A protein surface made of exposed hydrophobic side chains and open backbone poses a double problem: a binder must cover the nonpolar groups while supplying hydrogen bonds to the polar ones that it shields from water. The site considered here, on a RIO1 family regulatory kinase/ATPase from Actinomycetes, combined aromatic and aliphatic residues on helices with neighbouring loops and the end of the chain. The binder was a 116-residue nanobody (VHH). All structures and effects on binding were computed, and none was measured in an assay.

Target sequence, which may be one domain of the protein: MVGGRPRPLPRADRRRRDPHGVRRTSDGALHVAAPRLARARPDAELLASWWDQVRDAMAVMARLGYAHGDLSPYNVLADDDRLVIIDLPQVVDLVANPLGTELLLRDCRTMAAWFAARGLDTDADELFATLLAQAW

Starting nanobody: QVQLVESGGGLVQPGGRLRLSCAASGFTFSLYLMQWYRQSPGTERELVAAIYPGLGPTDYGDSVKGRFTISRDNAKTTVYLEMNSLKPEDTATYYCSAKLRETQYWGRGTQVTVSS

Folding the sequences together gives this model.
């Protein structure tokens, strides 16, 4: 305590070895500071895990009858080794929206292309067919 | 009251062609996944073809892929199955189905017989 000035230590801006630049708080608000998927540089193992997570998240939404409708690497946060999809209040009802299947296909293509550009073997049409089967 | 009424079945020689129709009423046709199933005596009912709403993505059973084509006309609330290069193993009762989540409706079926 003696003479200690509470000068800002290198805090949240000093990301140690966390490749995602994410810190968690007890209330879950930390994801606002997390880097966007679009700017992340995962190694091959993490990239493959993230592709699995994207497909799983899209499948969860499809089973509920929804698509994101504007999914992109800019709408996904890298929270440590986990991805978090944002902008969910604007999701598309796949059944009720006449453009629903078109928007789902666009979501599939956008995400598959981002991962493919980084060396992962992805198939947007296979993902699309899988998600449709889960929605109807 | 929901109705699915199949038509267009019949007797045809191997290598022949048929076109099945399923006229639908009593539900909002454009929202439903439309499907054709078939069943031969002593076997389980199997999916032949499916067509989704919207873009109309399609799916086919492996044994009919490349020979059968499903299509739909939302204005006429009708789904079709164009069957080409018919084989004796395509002999079955063909059923129209409409599916949306937990709800699935069935037609009474139309007989297709492929025999010399």
């Amino acid at each position: 305590m003696v003479g200690g000035r509470p000068r800002p230590l290198p805090r949240a801006d000093r990301r140690r070895r966390d490749p995602h630049g994410v810190r968690r708080t007890s209330d879950g608000a930390l994801h606002v500071a997390a880097p966007r998927l679009a700017r992340a540089r995962p190694d091959a193992e993490l990239l493959a895990s993230w592709w699995d997570q994207v497909r799983d998240a899209m499948a969860v939404m499809a089973r509920l009858g929804y698509a994101h409708g504007d999914l992109s690497p800019y709408n996904v946060l890298a929270d440590d080794d986990r991805l978090v999809i944002i902008d969910l209040p604007q999701v598309v009802d796949l059944v009720a929206n006449p453009l629903g299947t078109e928007l789902l296909l666009r979501d599939c293509r956008t995400m598959a292309a981002w991962f493919a550009a980084r060396g992962l073997d992805t198939d947007a049409d296979e993902l699309f067919a899988t998600l449709l089967a889960q929605a109807w | 009251q929901v109705q699915l009424v199949e038509s267009g079945g019949g007797l045809v020689q191997p290598g022949g062609r048929l076109r099945l129709s399923c006229a639908a009423s009593g539900f909002t046709f454009s929202l439903y996944l439309m499907q054709w199933y078939r069943q031969s005596p002593g076997t389980e009912r199997e999916l032949v073809a499916a067509i989704y709403p919207g873009l109309g993505p399609t799916d086919y059973g492996d044994s009919v892929k490349g020979r059968f084509t499903i299509s739909r006309d939302n204005a006429k609330t009708t789904v079709y199955l164009e069957m080409n290069s018919l084989k004796p193993e395509d002999t079955a009762t063909y059923y129209c189905s409409a599916k949306l989540r937990e709800t699935q409706y069935w037609g009474r079926g139309t007989q297709v017989t492929v025999s010399s």

Residues were numbered sequentially along each chain, not by an antibody scheme. Each step made one substitution in the parent sequence, meaning the best nanobody up to that point.

## Step 1: Gly54Tyr

Gly54Tyr was evaluated, and the verdict was a large predicted loss. Gly54, in the binder's CDR2 loop, had only grazed target Pro98 and Thr101. Tyrosine added a bulky ring, but the variant could not be placed reliably on the target, so no contact explained the loss. The starting nanobody remained the parent sequence.

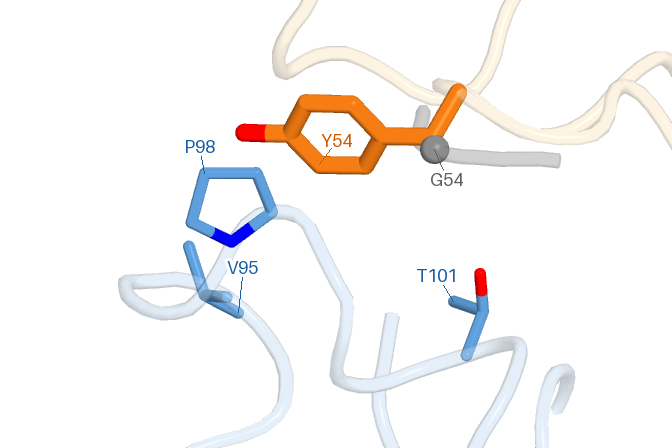
Gly54Tyr, with the old residue in gray, the new side chain in orange and target Val95, Pro98 and Thr101 in blue. The close-ups each come from a single predicted structure, whose polar contacts are dashed; some don't hold up in repeat predictions, and the text doesn't count them.

## Step 2: Gly54Leu

When Gly54Leu was introduced into the parent sequence, predicted binding was greatly weakened. Glycine's marginal contact with target Pro98 and Thr101 gave way to an uncertain binding mode. A branched aliphatic side chain apparently did not suit the position in this sequence, despite its partly nonpolar surroundings, and glycine was kept.

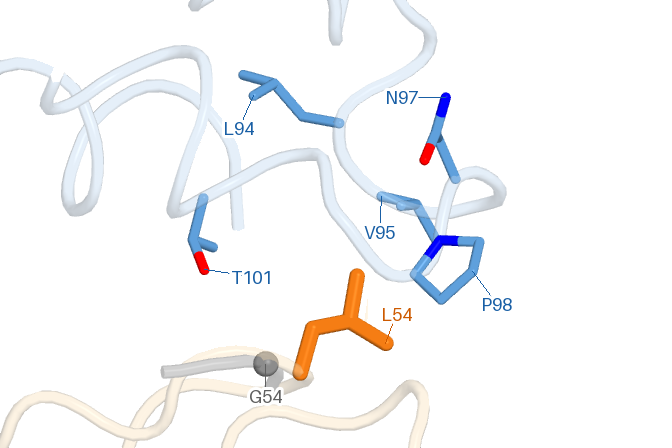
Gly54Leu overlaid on the parent pose, with target Leu94, Val95, Asn97, Pro98 and Thr101.

## Step 3: Glu102Gly

Once Glu102Gly was introduced, the modelled interaction weakened sharply, and the substitution was dropped. The binder's Glu102, in CDR3, had made no persistent contact with the target, and the variant had no well-defined placement. The effect may have been indirect, since glycine widens the range of backbone conformations and could have loosened the adjacent contact residues.

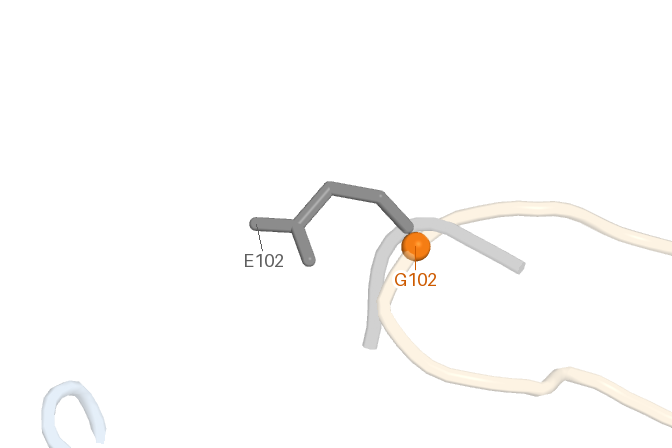
Binder Glu102Gly overlaid on the parent pose, with no target residue near enough to be drawn.

## Step 4: Lys99Val

With Lys99Val in place, the binder was predicted to fall far short of the parent sequence. Lys99 in CDR3 had hydrogen-bonded to the backbone of Trp136, the last residue of the target chain. Valine's short, nonpolar side chain cannot donate such a bond, which may explain why no dependable complex emerged. Lysine was retained.

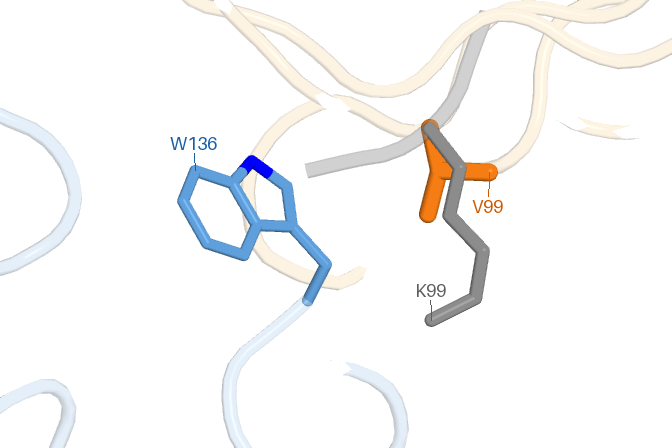
Lys99Val overlaid on the parent pose, beside target Trp136.

## Step 5: Arg101Trp

Following Arg101Trp, the nanobody was expected to bind much more weakly. Arg101 in CDR3 had formed a hydrogen bond to the backbone of target Arg63, whereas the variant's position on the target was unresolved. A rigid indole probably could not reproduce the reach and donor geometry of arginine, which stayed in the parent sequence.

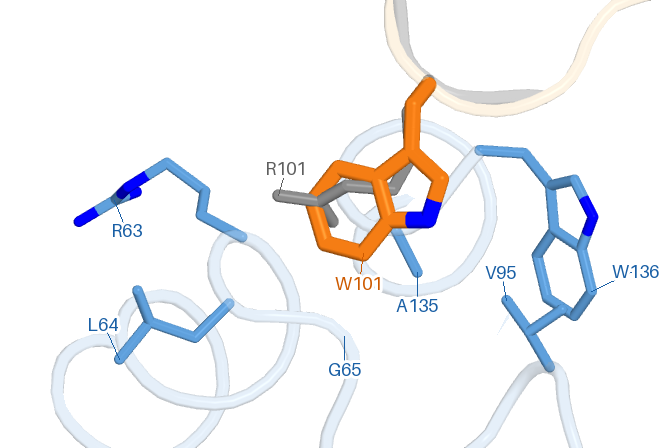
Arg101Trp overlaid on the parent pose, with target Arg63, Leu64, Gly65, Val95, Ala135 and Trp136.

## Step 6: Pro53Lys

Pro53Lys on the binder took predicted binding far below that of the parent sequence. Pro53 in CDR2 had rested against target Trp136, and no credible interface was found with lysine. Exchanging a compact, backbone-restraining ring for a flexible, charged chain may have cost both nonpolar contact and loop shape. The substitution was discarded.

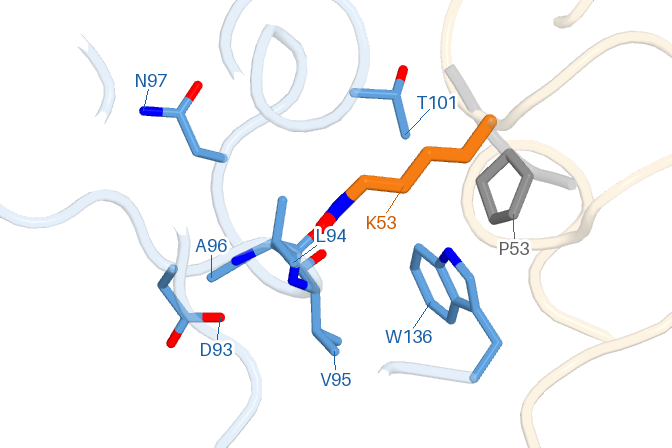
Pro53Lys, with target residues including Leu94, Val95, Thr101 and Trp136.

## Step 7: Pro57Leu

The verdict on Pro57Leu was a large loss in computed binding, and proline was kept. Pro57 in CDR2 had lain against Phe128 and Leu132 on a target helix. Although leucine is also nonpolar, the variant could not be positioned with any certainty, suggesting that hydrophobicity alone did not satisfy this patch.

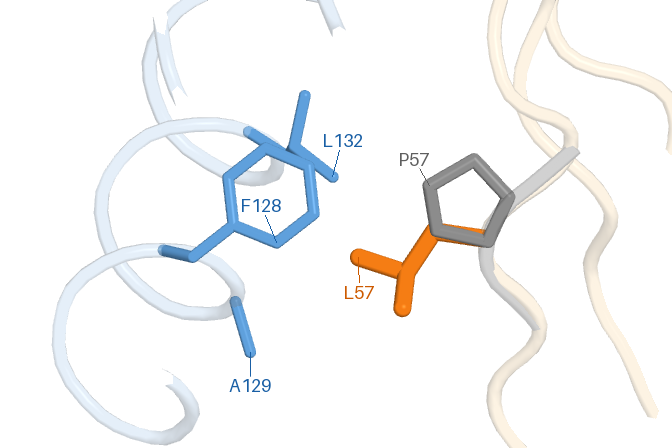
Pro57Leu overlaid on the parent pose, with target Phe128, Ala129 and Leu132.

## Step 8: Leu100Phe

When Leu100Phe was introduced, modelled binding to the target was severely weakened. Leu100 in CDR3 had made an aliphatic contact with target Val95, while the phenylalanine variant lacked a reliable binding mode. The larger, flat ring may have fitted poorly where a branched side chain had sat. Leucine was retained.

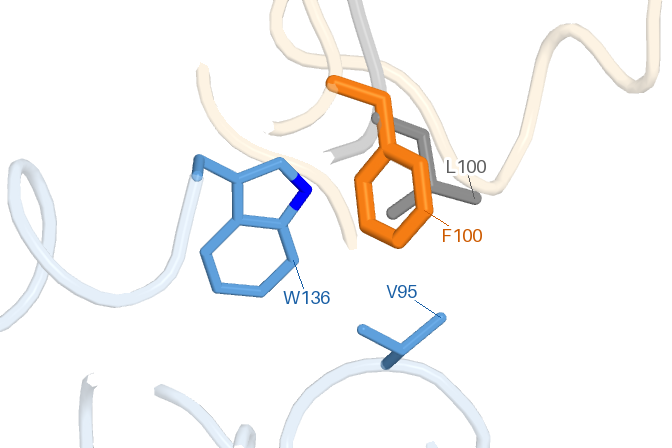
Leu100Phe beside target Val95 and Trp136.

## Step 9: Pro57His

Once Pro57His was introduced, the predicted interaction strengthened. Histidine contacted target Phe128 and Leu132, as proline had, and the binder's Leu55 gained a contact with Phe128. Given the result with leucine at position 57, this helical patch may prefer a compact ring, with the planar imidazole a suitable neighbour for phenylalanine. The variant became the parent sequence.

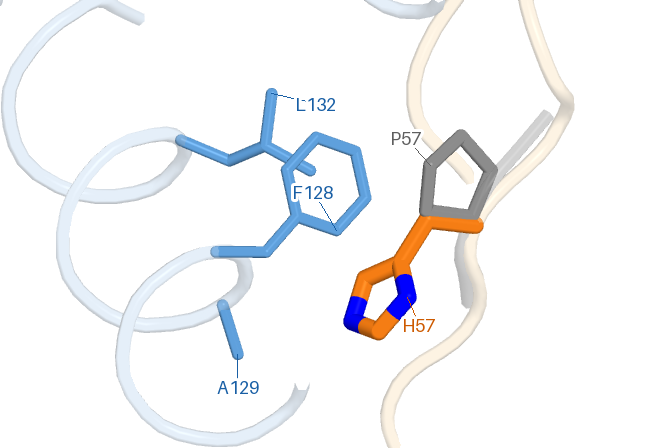
Pro57His with target Phe128, Ala129 and Leu132.

## Step 10: Leu100Glu

With Leu100Glu in place, the binder greatly underperformed the parent sequence in predicted binding. Leucine had covered target Val95, and no trustworthy arrangement of the two proteins was obtained with glutamate. A carboxylate is costly to strip of water, and a valine side chain would probably offer nothing in return. Leu100 was again kept.

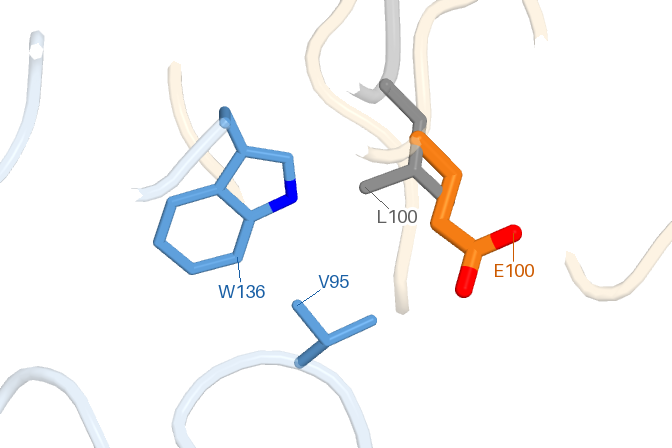
Leu100Glu beside target Val95 and Trp136.

## Step 11: Gly54Tyr

Following Gly54Tyr, now made alongside His57, the nanobody was predicted to bind more strongly. Glycine had only brushed target Thr101, whereas tyrosine hydrogen-bonded to the backbone of target Val95 and packed against Val95, Pro98 and Trp136. In exchange, binder Leu31 lost contact with target Val95, and binder Leu55 lost its backbone hydrogen bond to target Thr101 and its contact with Phe128.

Tyrosine's pairing of a nonpolar ring with a polar tip plausibly outweighed those losses. The same substitution had been strongly disfavored in step 1, and the two variants differed only at position 57, so its effect depended on that nearby residue. Pro57His + Gly54Tyr was carried forward.

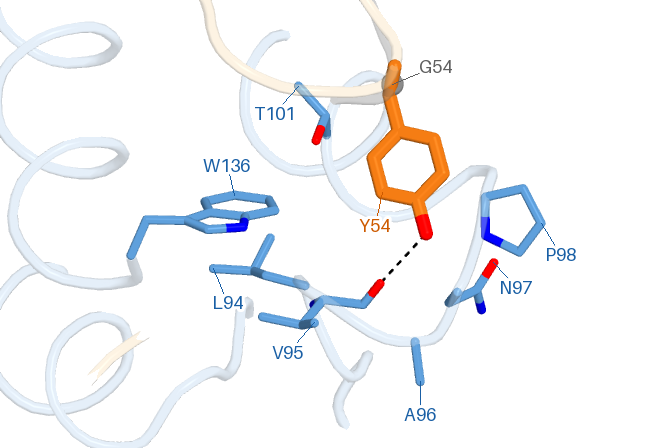
Gly54Tyr, with target residues including Val95, Pro98, Thr101 and Trp136.

## Step 12: Tyr52Gln

Tyr52Gln on the binder sent computed binding steeply down relative to the parent sequence. Tyr52 in CDR2 had spanned target Leu132, Ala133 and Trp136, and the variant yielded no clearly defined complex. Glutamine can form hydrogen bonds but lacks a broad aromatic face, which was probably what this nonpolar surface required. Tyrosine was retained.

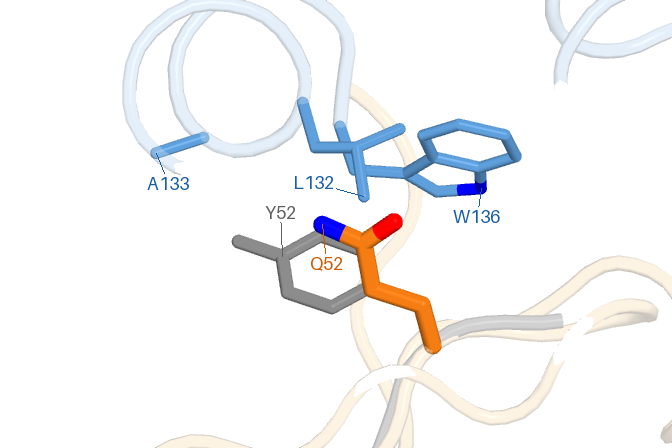
Tyr52Gln overlaid on the parent pose, with target Leu132, Ala133 and Trp136.

## Step 13: Tyr54Trp

Tyr54Trp was assessed, with a large predicted loss as the verdict. Tryptophan preserved the hydrogen bond to the backbone of target Val95 and the contacts with Pro98 and Trp136, but no longer packed against Val95. The nanobody also shifted on the target, and its His57 lost contact with target Phe128. The larger indole seemed to be accommodated at the expense of packing elsewhere, and Tyr54 was kept.

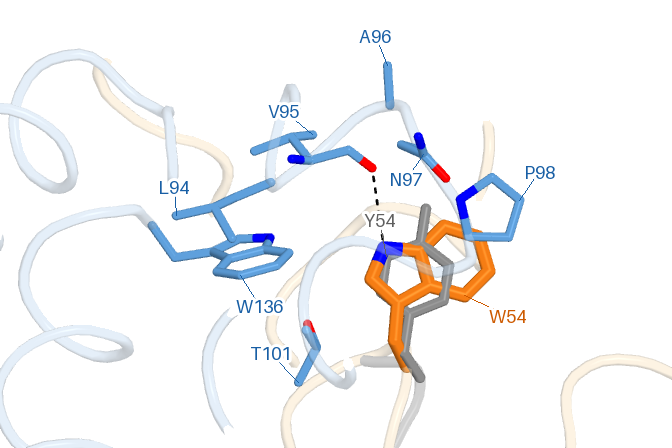
Tyr54Trp, with target residues including Val95, Pro98 and Trp136.

## Step 14: Tyr52Arg

When Tyr52Arg was introduced into the parent sequence, expected binding was much weakened. Tyrosine had contacted target Leu132, Ala133 and Trp136, but the arginine variant's orientation remained uncertain. As with glutamine, a flexible polar side chain appeared to be a poor replacement for the ring, here with the added cost of burying a charge. The substitution was not adopted.

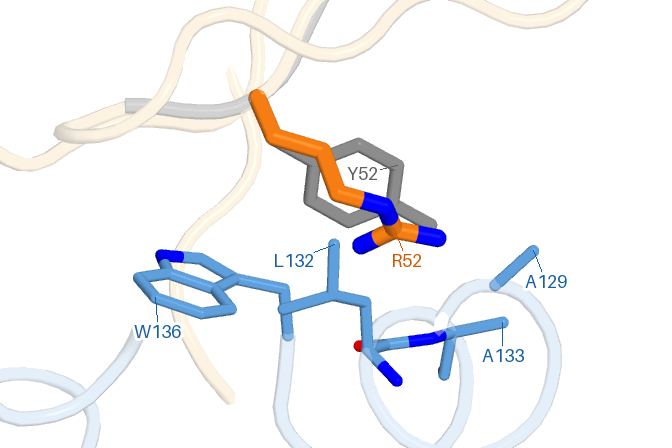
Tyr52Arg overlaid on the parent pose, with target Ala129, Leu132, Ala133 and Trp136.

## Step 15: Tyr54Pro

Once Tyr54Pro was introduced, the modelled interaction became far weaker. Proline lay against target Pro98 and Thr101, giving up tyrosine's hydrogen bond to the Val95 backbone and its packing with Val95 and Trp136. Binder Leu31 regained contact with target Val95, but this apparently did not compensate. The parent sequence was unchanged.

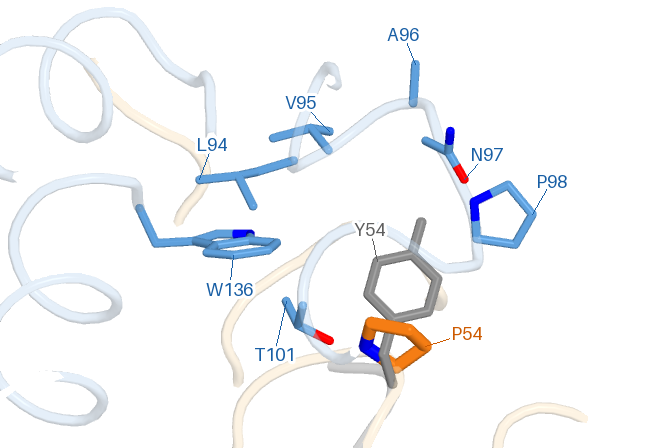
Tyr54Pro, with target residues including Val95, Pro98, Thr101 and Trp136.

## The resulting design and the target's preferences

The best design was Pro57His + Gly54Tyr. It was predicted to bind far better than the starting nanobody, and its interface was modelled with confidence.

Final nanobody: QVQLVESGGGLVQPGGRLRLSCAASGFTFSLYLMQWYRQSPGTERELVAAIYPYLGHTDYGDSVKGRFTISRDNAKTTVYLEMNSLKPEDTATYYCSAKLRETQYWGRGTQVTVSS

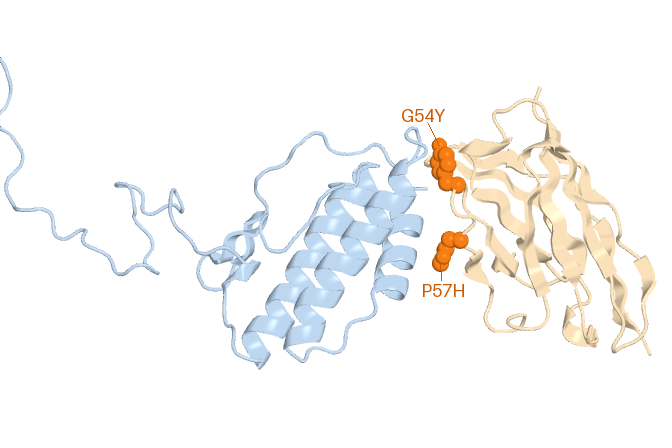
The final complex, with the target in pale blue, the binder in pale orange and the Pro57His + Gly54Tyr side chains as orange spheres.

The predictions favored a binder that surrounded target Trp136. Binder Leu33, Tyr52, Pro53, Tyr54 and Leu100 packed against it, while Lys99 and the backbone of Leu31 supplied hydrogen bonds. Around this centre, binder His57 covered target Phe128, Ala129 and Leu132, binder Leu55 met target Thr101, and binder Arg101 bonded to the backbone of target Arg63 and Ala135.

Among the residues tried, the favored CDR2 side chains were rings of particular sizes: tyrosine at 52, proline at 53, histidine at 57 and, with that histidine present, tyrosine at 54 to reach the target's Val95 backbone. In CDR3, the predictions favored long, basic hydrogen-bond donors at 99 and 101, leucine at 100, and glutamate over glycine at 102. They disfavored flexible polar or charged replacements at 52, 53 and 100, as well as hydrophobic bulk of a different shape, such as tryptophan at 54, leucine at 57 or phenylalanine at 100.